Side-chain substitutions in a minibinder against a bacterial YbgC/FadM family acyl-CoA thioesterase

Target thioesterase: MVEARLRVIYGDTDQMGVVYYANYFRYFEFARGEFFRAHGGSYRELESTGLLLPVVEASAHYKASARYDDMLLIRTTLGELRRASLVFTYELLRDGDSPTLLCTGRTLHACVGRDGKPQRLPEAIARLKAADDSDT

Starting binder, 94 residues: MTLEEAKELIERALFKLWKLMVKYMDFSDDPEWSKTQEEIHEVIHEMQKIVRGKKELTEKDKKRFEKLLKRLAKLFDKFKEIAKRLEEERAKAQ

This is the structural model for those sequences.
Amino acid sequence: MVEARLRVIYGDTDQMGVVYYANYFRYFEFARGEFFRAHGGSYRELESTGLLLPVVEASAHYKASARYDDMLLIRTTLGELRRASLVFTYELLRDGDSPTLLCTGRTLHACVGRDGKPQRLPEAIARLKAADDSDT
Amino acid sequence: MTLEEAKELIERALFKLWKLMVKYMDFSDDPEWSKTQEEIHEVIHEMQKIVRGKKELTEKDKKRFEKLLKRLAKLFDKFKEIAKRLEEERAKAQ
Repeated sequence: MVEARLRVIYGDTDQMGVVYYANYFRYFEFARGEFFRAHGGSYRELESTGLLLPVVEASAHYKASARYDDMLLIRTTLGELRRASLVFTYELLRDGDSPTLLCTGRTLHACVGRDGKPQRLPEAIARLKAADDSDT
Repeated sequence: MTLEEAKELIERALFKLWKLMVKYMDFSDDPEWSKTQEEIHEVIHEMQKIVRGKKELTEKDKKRFEKLLKRLAKLFDKFKEIAKRLEEERAKAQ
């Protein structure tokens, strides 16, 4: 599990200062990038090897609103790995003395090559998941 | 059909393939399932070649693309039928 932090900016919010629901998927994308960086890699490096991870399914469950200037704490976990797919799960909280859960999410990724051909997950991803599972 | 429409159809076909591959990944050891998946991608790849680097499609391009679409539809139907058979076999084994 990897923690990342992001401050809600005014451009993320509506006139009431509440984050527009679609922006939570942008927060998930940010958190995935930080997940790879925390394990010594990057999404860009995976792409340079010809590996693409398009999202084929995404979901969010909204518990409470994020607001302008909230500090968000996003906990990202690499879930089930399969031959040519993987799952990320997300817990998004308002950070503070008593963090409050605002949203949970899930993205399902296909593992494909540049021409869109399904491709086996490289061993590097399996090692990354083993390291993440043993890390706290 | 326009070039833009052909590109959209290719993208939809790729996402459909990827969603089915992920949904039925437990069956990837079945030779018929795997062969059909590869055939689907081969047809999509041929469709990609038709549109690559073009500003518009010729009438010959359109006819070839439409033939590939018909083959693709049959292959997707076959793919789903194979998956349905394999699901039934797994359910009976339990």

The site combined strands, bearing the target's Ser85, Leu108, Ala110 and Val112, with loops at Arg82 to Ala84 and around Asp115. The binder's first helix laid Trp18 and Val22 against those strands, the loop after it faced the two arginines, Arg82 and Arg83, and its second helix met the target's Asp115 and Lys117. Nothing here was measured; every structure and effect is a prediction. Each mutant was compared with the baseline, the best design up to that point.

The mutant V22A, M25F, D26A ranked worse than the starting design. The model could not place it reliably on the target. The binder's Val22 had rested on the target's Ser85, Leu108 and Ala110, Met25 had lain along Arg82 to Ala84, and Asp26 had formed a salt bridge with Arg82. With all three altered, no single one could be blamed.

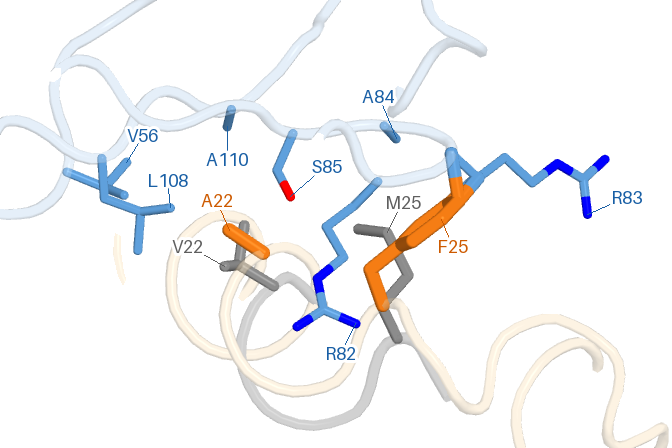
M25F and V22A near the target's Arg82 to Ser85, Leu108 and Ala110, with old side chains gray, new ones orange and target residues blue. The close-ups each come from a single predicted structure, whose polar contacts are dashed; the text follows the consensus of the predictions, so the two can differ.

L14M came out behind in the prediction. The binder's Leu14 had packed against the target's Gly116, and with methionine no dependable complex emerged. Glycine leaves its backbone exposed, which branched leucine may have covered better than a more flexible chain could.

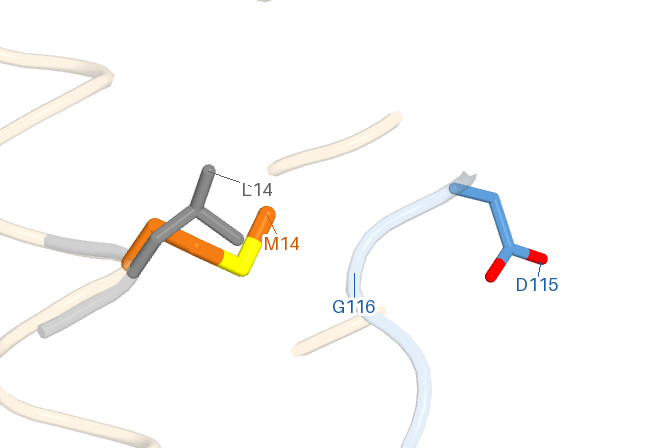
L14M beside the target's Asp115 and Gly116.

With M25E, predicted affinity was higher, and this mutant became the baseline. Glutamate kept methionine's packing along the target's Arg82, Arg83 and Ala84. It added a salt bridge to Arg82 and hydrogen bonds to the backbone of Arg83, Ala84 and Ser85, as well as to the Ser85 side chain. A carboxylate can accept hydrogen bonds from several backbone NH groups at once, which probably suited it to this positively charged turn.

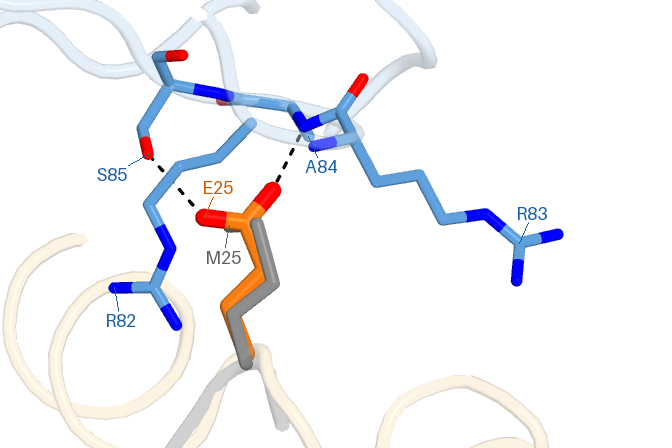
M25E at the target's Arg82, Arg83, Ala84 and Ser85.

E25G was far less likely to bind, by the model. Glycine had no side chain to make the glutamate's bonds and may also have loosened the binder's loop. The binder no longer had a well-defined position on the target.

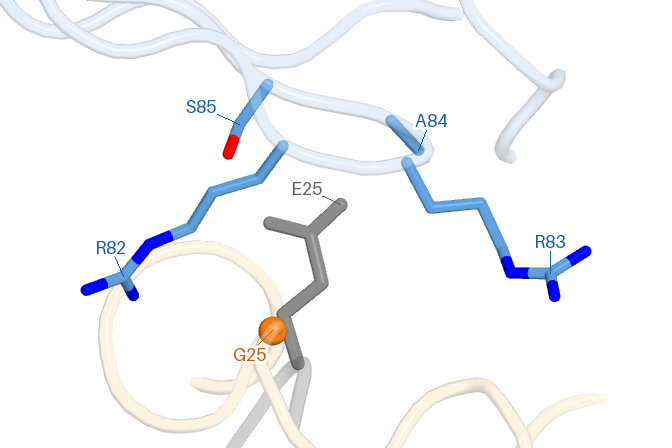
E25G opposite the target's Arg82 to Ser85.

S28M ranked better and was carried forward. The binder's Ser28 had touched and hydrogen-bonded to the target's Arg83. Methionine gave up that bond but reached across Arg83, Ala84 and Arg120, plausibly using the nonpolar stems of the arginines as a packing surface. Nearby, the binder's Asp29 gained a salt bridge to Arg120 and Met21 reached Ala110, although Glu25 lost some packing.

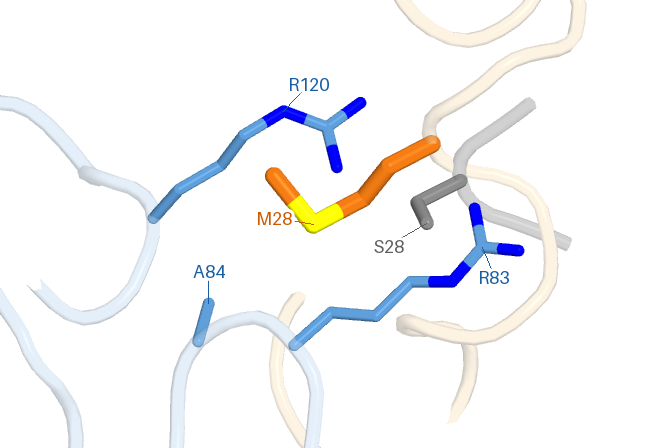
S28M among the target's Arg83, Ala84 and Arg120.

The combination R12E, Q37L, K92A came out ahead in the prediction, and all three substitutions entered the baseline. Binder positions 12 and 92 had no lasting target contact before or after. Position 37 lay against the target's Pro118 in both versions, and leucine may have matched that nonpolar ring better than glutamine, though it was not tested alone. The binder's His41 also shifted its packing from Asp115 to Pro118, and the Met28 backbone gained a hydrogen bond to Arg120.

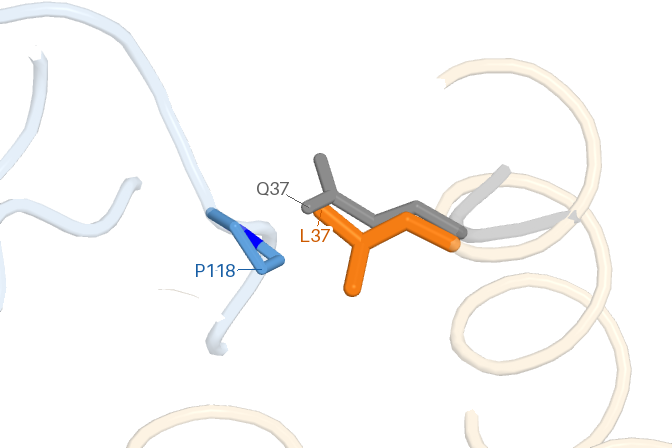
Q37L next to the target's Pro118.

Predicted affinity was much lower for E25W, and the model found no convincing placement. The bulky indole could not accept hydrogen bonds from the target's Arg83 to Ser85 as glutamate had, and it may have crowded the turn.

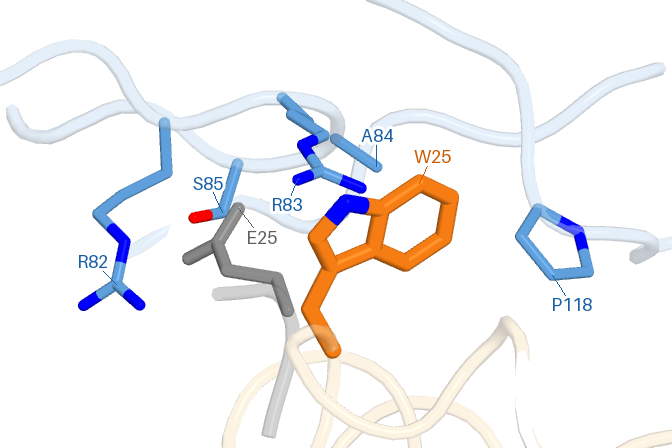
E25W with the target's Arg82 to Ser85 and Pro118.

L17F, V43A, Q48M together ranked worse. Phenylalanine sat on the target's Pro118, as leucine had. Binder position 43 stayed out of contact, and methionine at 48 lost glutamine's faint touch on Asp115. Although the Val22 backbone gained a hydrogen bond to the target's Arg82, the binder's Leu14 left Gly116, Met21 left Ala110, and Met28 lost its backbone bond to Arg120.

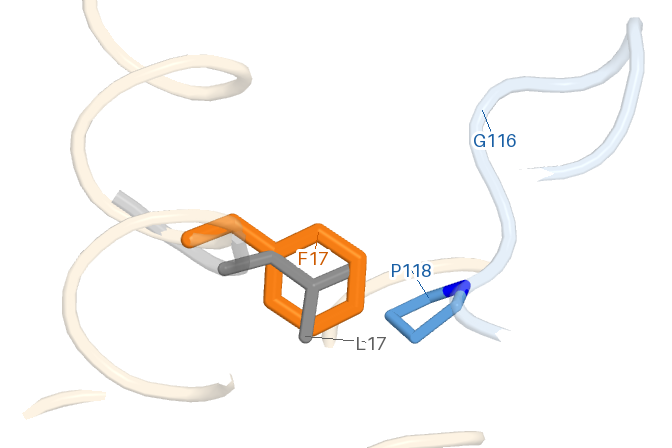
L17F, from the triple mutant, near the target's Gly116 and Pro118.

L17F alone also came out behind in the prediction. The ring still met the target's Pro118, but the same contacts of the binder's Leu14, Met21 and Met28 disappeared. This substitution was therefore sufficient for those losses, perhaps because the larger side chain propped the first helix away from the surface.

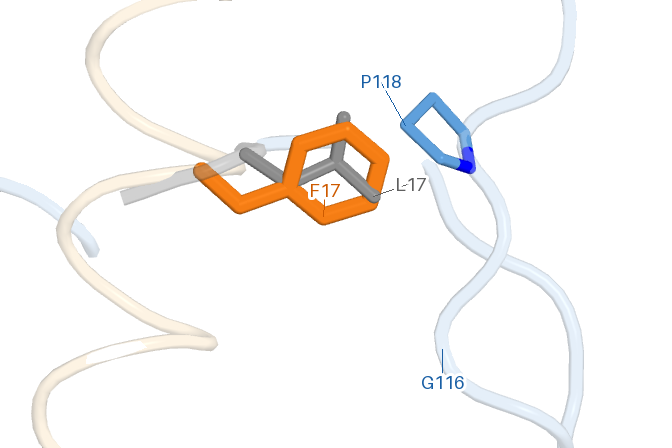
L17F on its own, near the target's Gly116 and Pro118.

H41Q ranked far worse. The binder's His41 had hydrogen-bonded to the backbone of the target's Asp115 and Lys117 while packing on Lys117 and Pro118. Glutamine only grazed the latter two and made neither bond, and the binder's His45 lost contact with Asp115. A flexible amide was apparently a poor replacement for a flat ring against this loop.

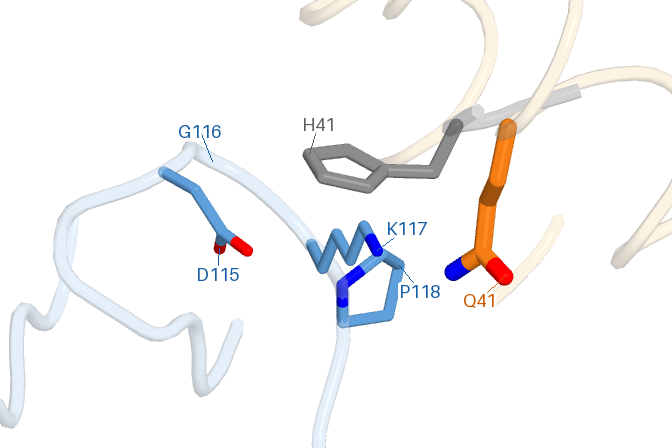
H41Q facing the target's Asp115 to Pro118.

The mutant E8R, L17F, H45K was less likely to bind, by the model. Binder position 8 remained clear of the target, Phe17 again met Pro118, and lysine at 45 lost histidine's contact with Asp115 despite their opposite charges. A new salt bridge from the binder's Glu38 to the target's Lys117 did not make up for weakened contacts at Met21, Met28 and His41. Since L17F had already ranked worse alone, the other two substitutions could not be judged.

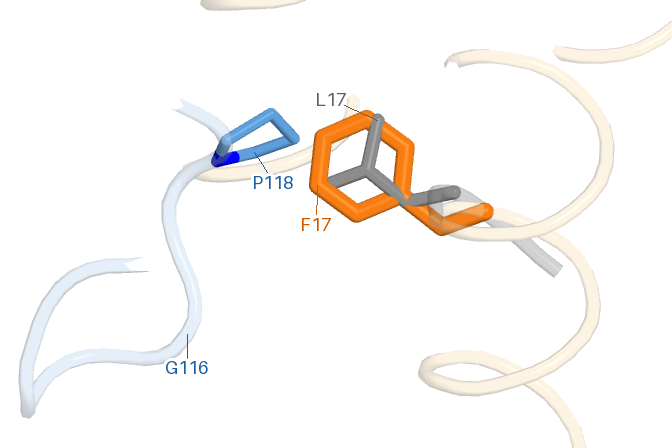
L17F, from the mutant also carrying E8R and H45K, beside the target's Gly116 and Pro118.

For E25S, predicted affinity was much lower. Serine kept contact with the target's Arg82 and hydrogen bonds to the backbone of Arg83 and Ala84, but lost both bonds to Ser85. A short, neutral hydroxyl seemed able to do only part of the carboxylate's job.

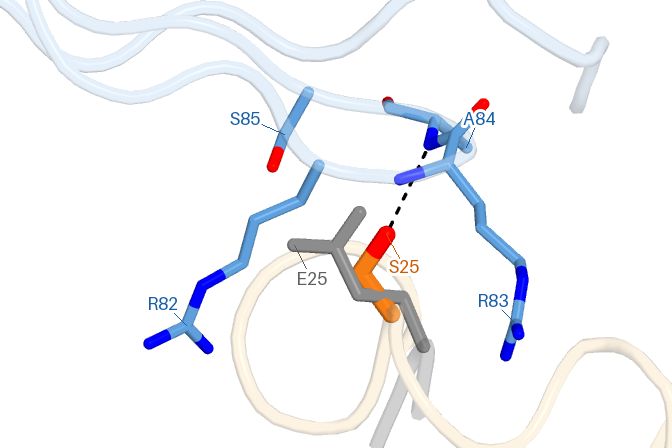
E25S at the target's Arg82 to Ser85.

E25Y fell far behind in the prediction, with no trustworthy arrangement of the complex. Tyrosine also carries a hydroxyl, but at the end of a rigid ring, probably out of position for the bonds glutamate had made to the target's Arg83 to Ser85.

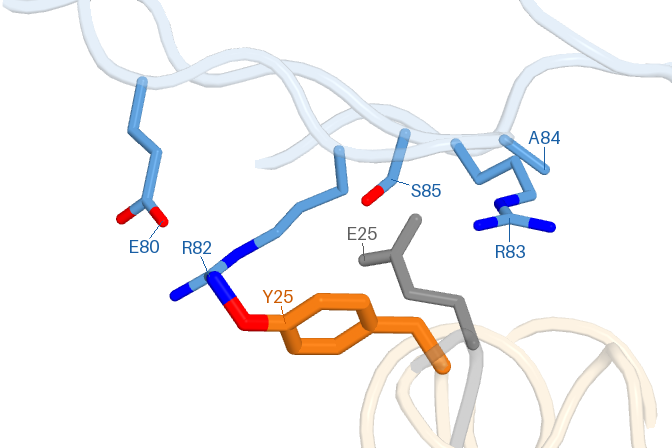
E25Y near the target's Glu80 and Arg82 to Ser85.

E25I ranked far worse as well, and its placement was uncertain. Isoleucine offered the target's turn no hydrogen-bonding group. The starting methionine had been nonpolar too, yet had docked, so branching close to the backbone may have been an added handicap.

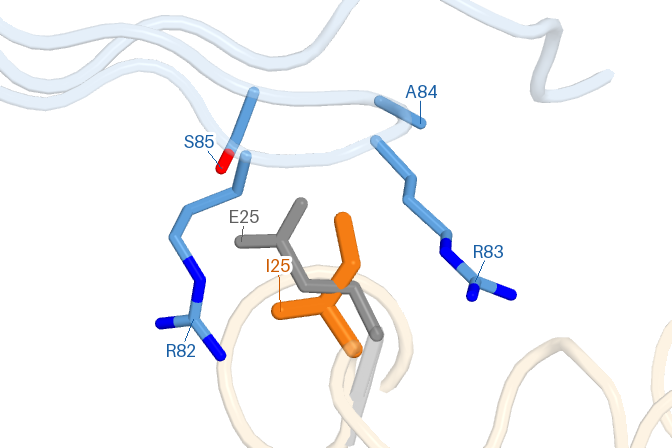
E25I opposite the target's Arg82 to Ser85.

M21P, V22M, E25R was much less likely to bind, by the model, which settled on no reliable complex. The binder's Met21 had packed on the target's Ala84, Ala110 and Pro118, and Val22 on the adjoining strands. Proline could have disrupted the helix, methionine could have crowded valine's place, and arginine brought a positive charge toward the target's Arg82. Their effects could not be separated.

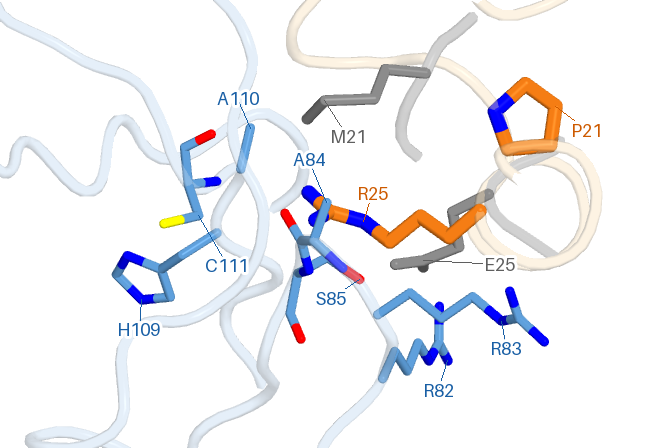
E25R and M21P, with the mutant overlaid on the earlier design's pose, near the target's Arg82 to Ser85 and His109 to Cys111.

H41W came out ahead in the prediction and became the baseline. Tryptophan gave up histidine's backbone hydrogen bonds but spread over the target's Asp115, Gly116, Lys117 and Pro118, while the binder's Leu37 lost its contact with Pro118. Taken with the glutamine result, this suggested that covering the loop with an aromatic face mattered more than retaining those bonds.

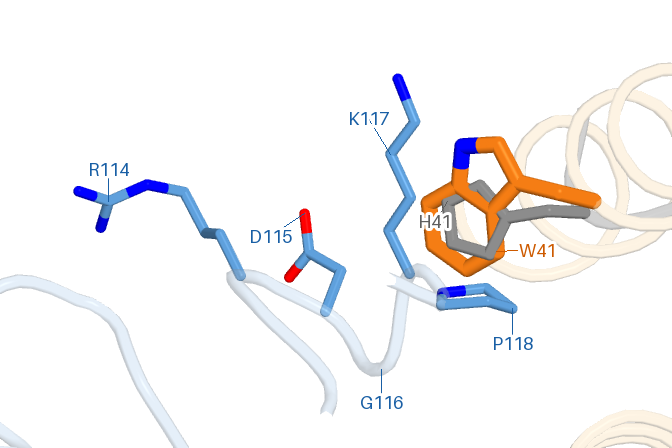
H41W alongside the target's Arg114 to Pro118.

K7D, F15L, D26E left predicted affinity about the same and was not kept. Binder position 7 made no persistent target contact. Phe15 had brushed the target's Val55, whereas leucine packed on Val56, and glutamate at 26 retained aspartate's backbone hydrogen bond to Arg83. These positions appeared tolerant of the changes, although opposing effects could have cancelled.

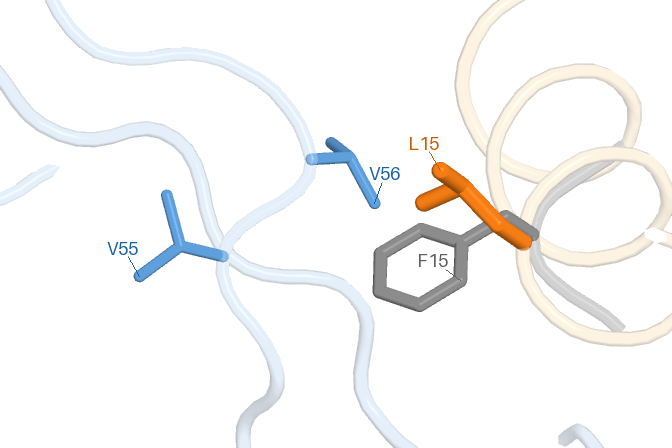
F15L beside the target's Val55 and Val56.

The best design overall carried R12E, M25E, S28M, Q37L, H41W and K92A. It ranked far better than the start, and its interface was predicted with confidence.

Final binder: MTLEEAKELIEEALFKLWKLMVKYEDFMDDPEWSKTLEEIWEVIHEMQKIVRGKKELTEKDKKRFEKLLKRLAKLFDKFKEIAKRLEEERAAAQ

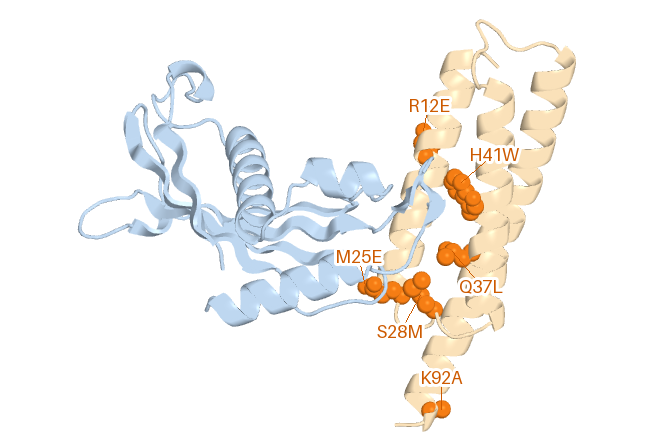
The whole final complex, with the target pale blue, the binder pale orange and side chains that differ from the start as orange spheres.

The predictions favored, most clearly, glutamate at binder position 25, hydrogen-bonded to the target's Arg83 to Ser85 turn and close to Arg82. They also favored methionine at 28, lying across Arg83, Ala84 and Arg120, and a broad aromatic side chain at 41, covering Asp115 to Pro118. Between these sites, the binder's Trp18, Met21 and Val22 supplied nonpolar packing on the strands and neighboring loops, while Asp29 paired with the target's Arg83 and Arg120, and Arg52 with Asp115. None of these five was varied alone, so their roles rested mainly on the modelled contacts.

Leucine was preferred to methionine at binder position 14 and to phenylalanine at 17, so the first helix seemed to need a close fit against the target's Gly116 and Pro118. The predictions also argued against glutamine at 41 and against small, branched or aromatic replacements for the glutamate at 25.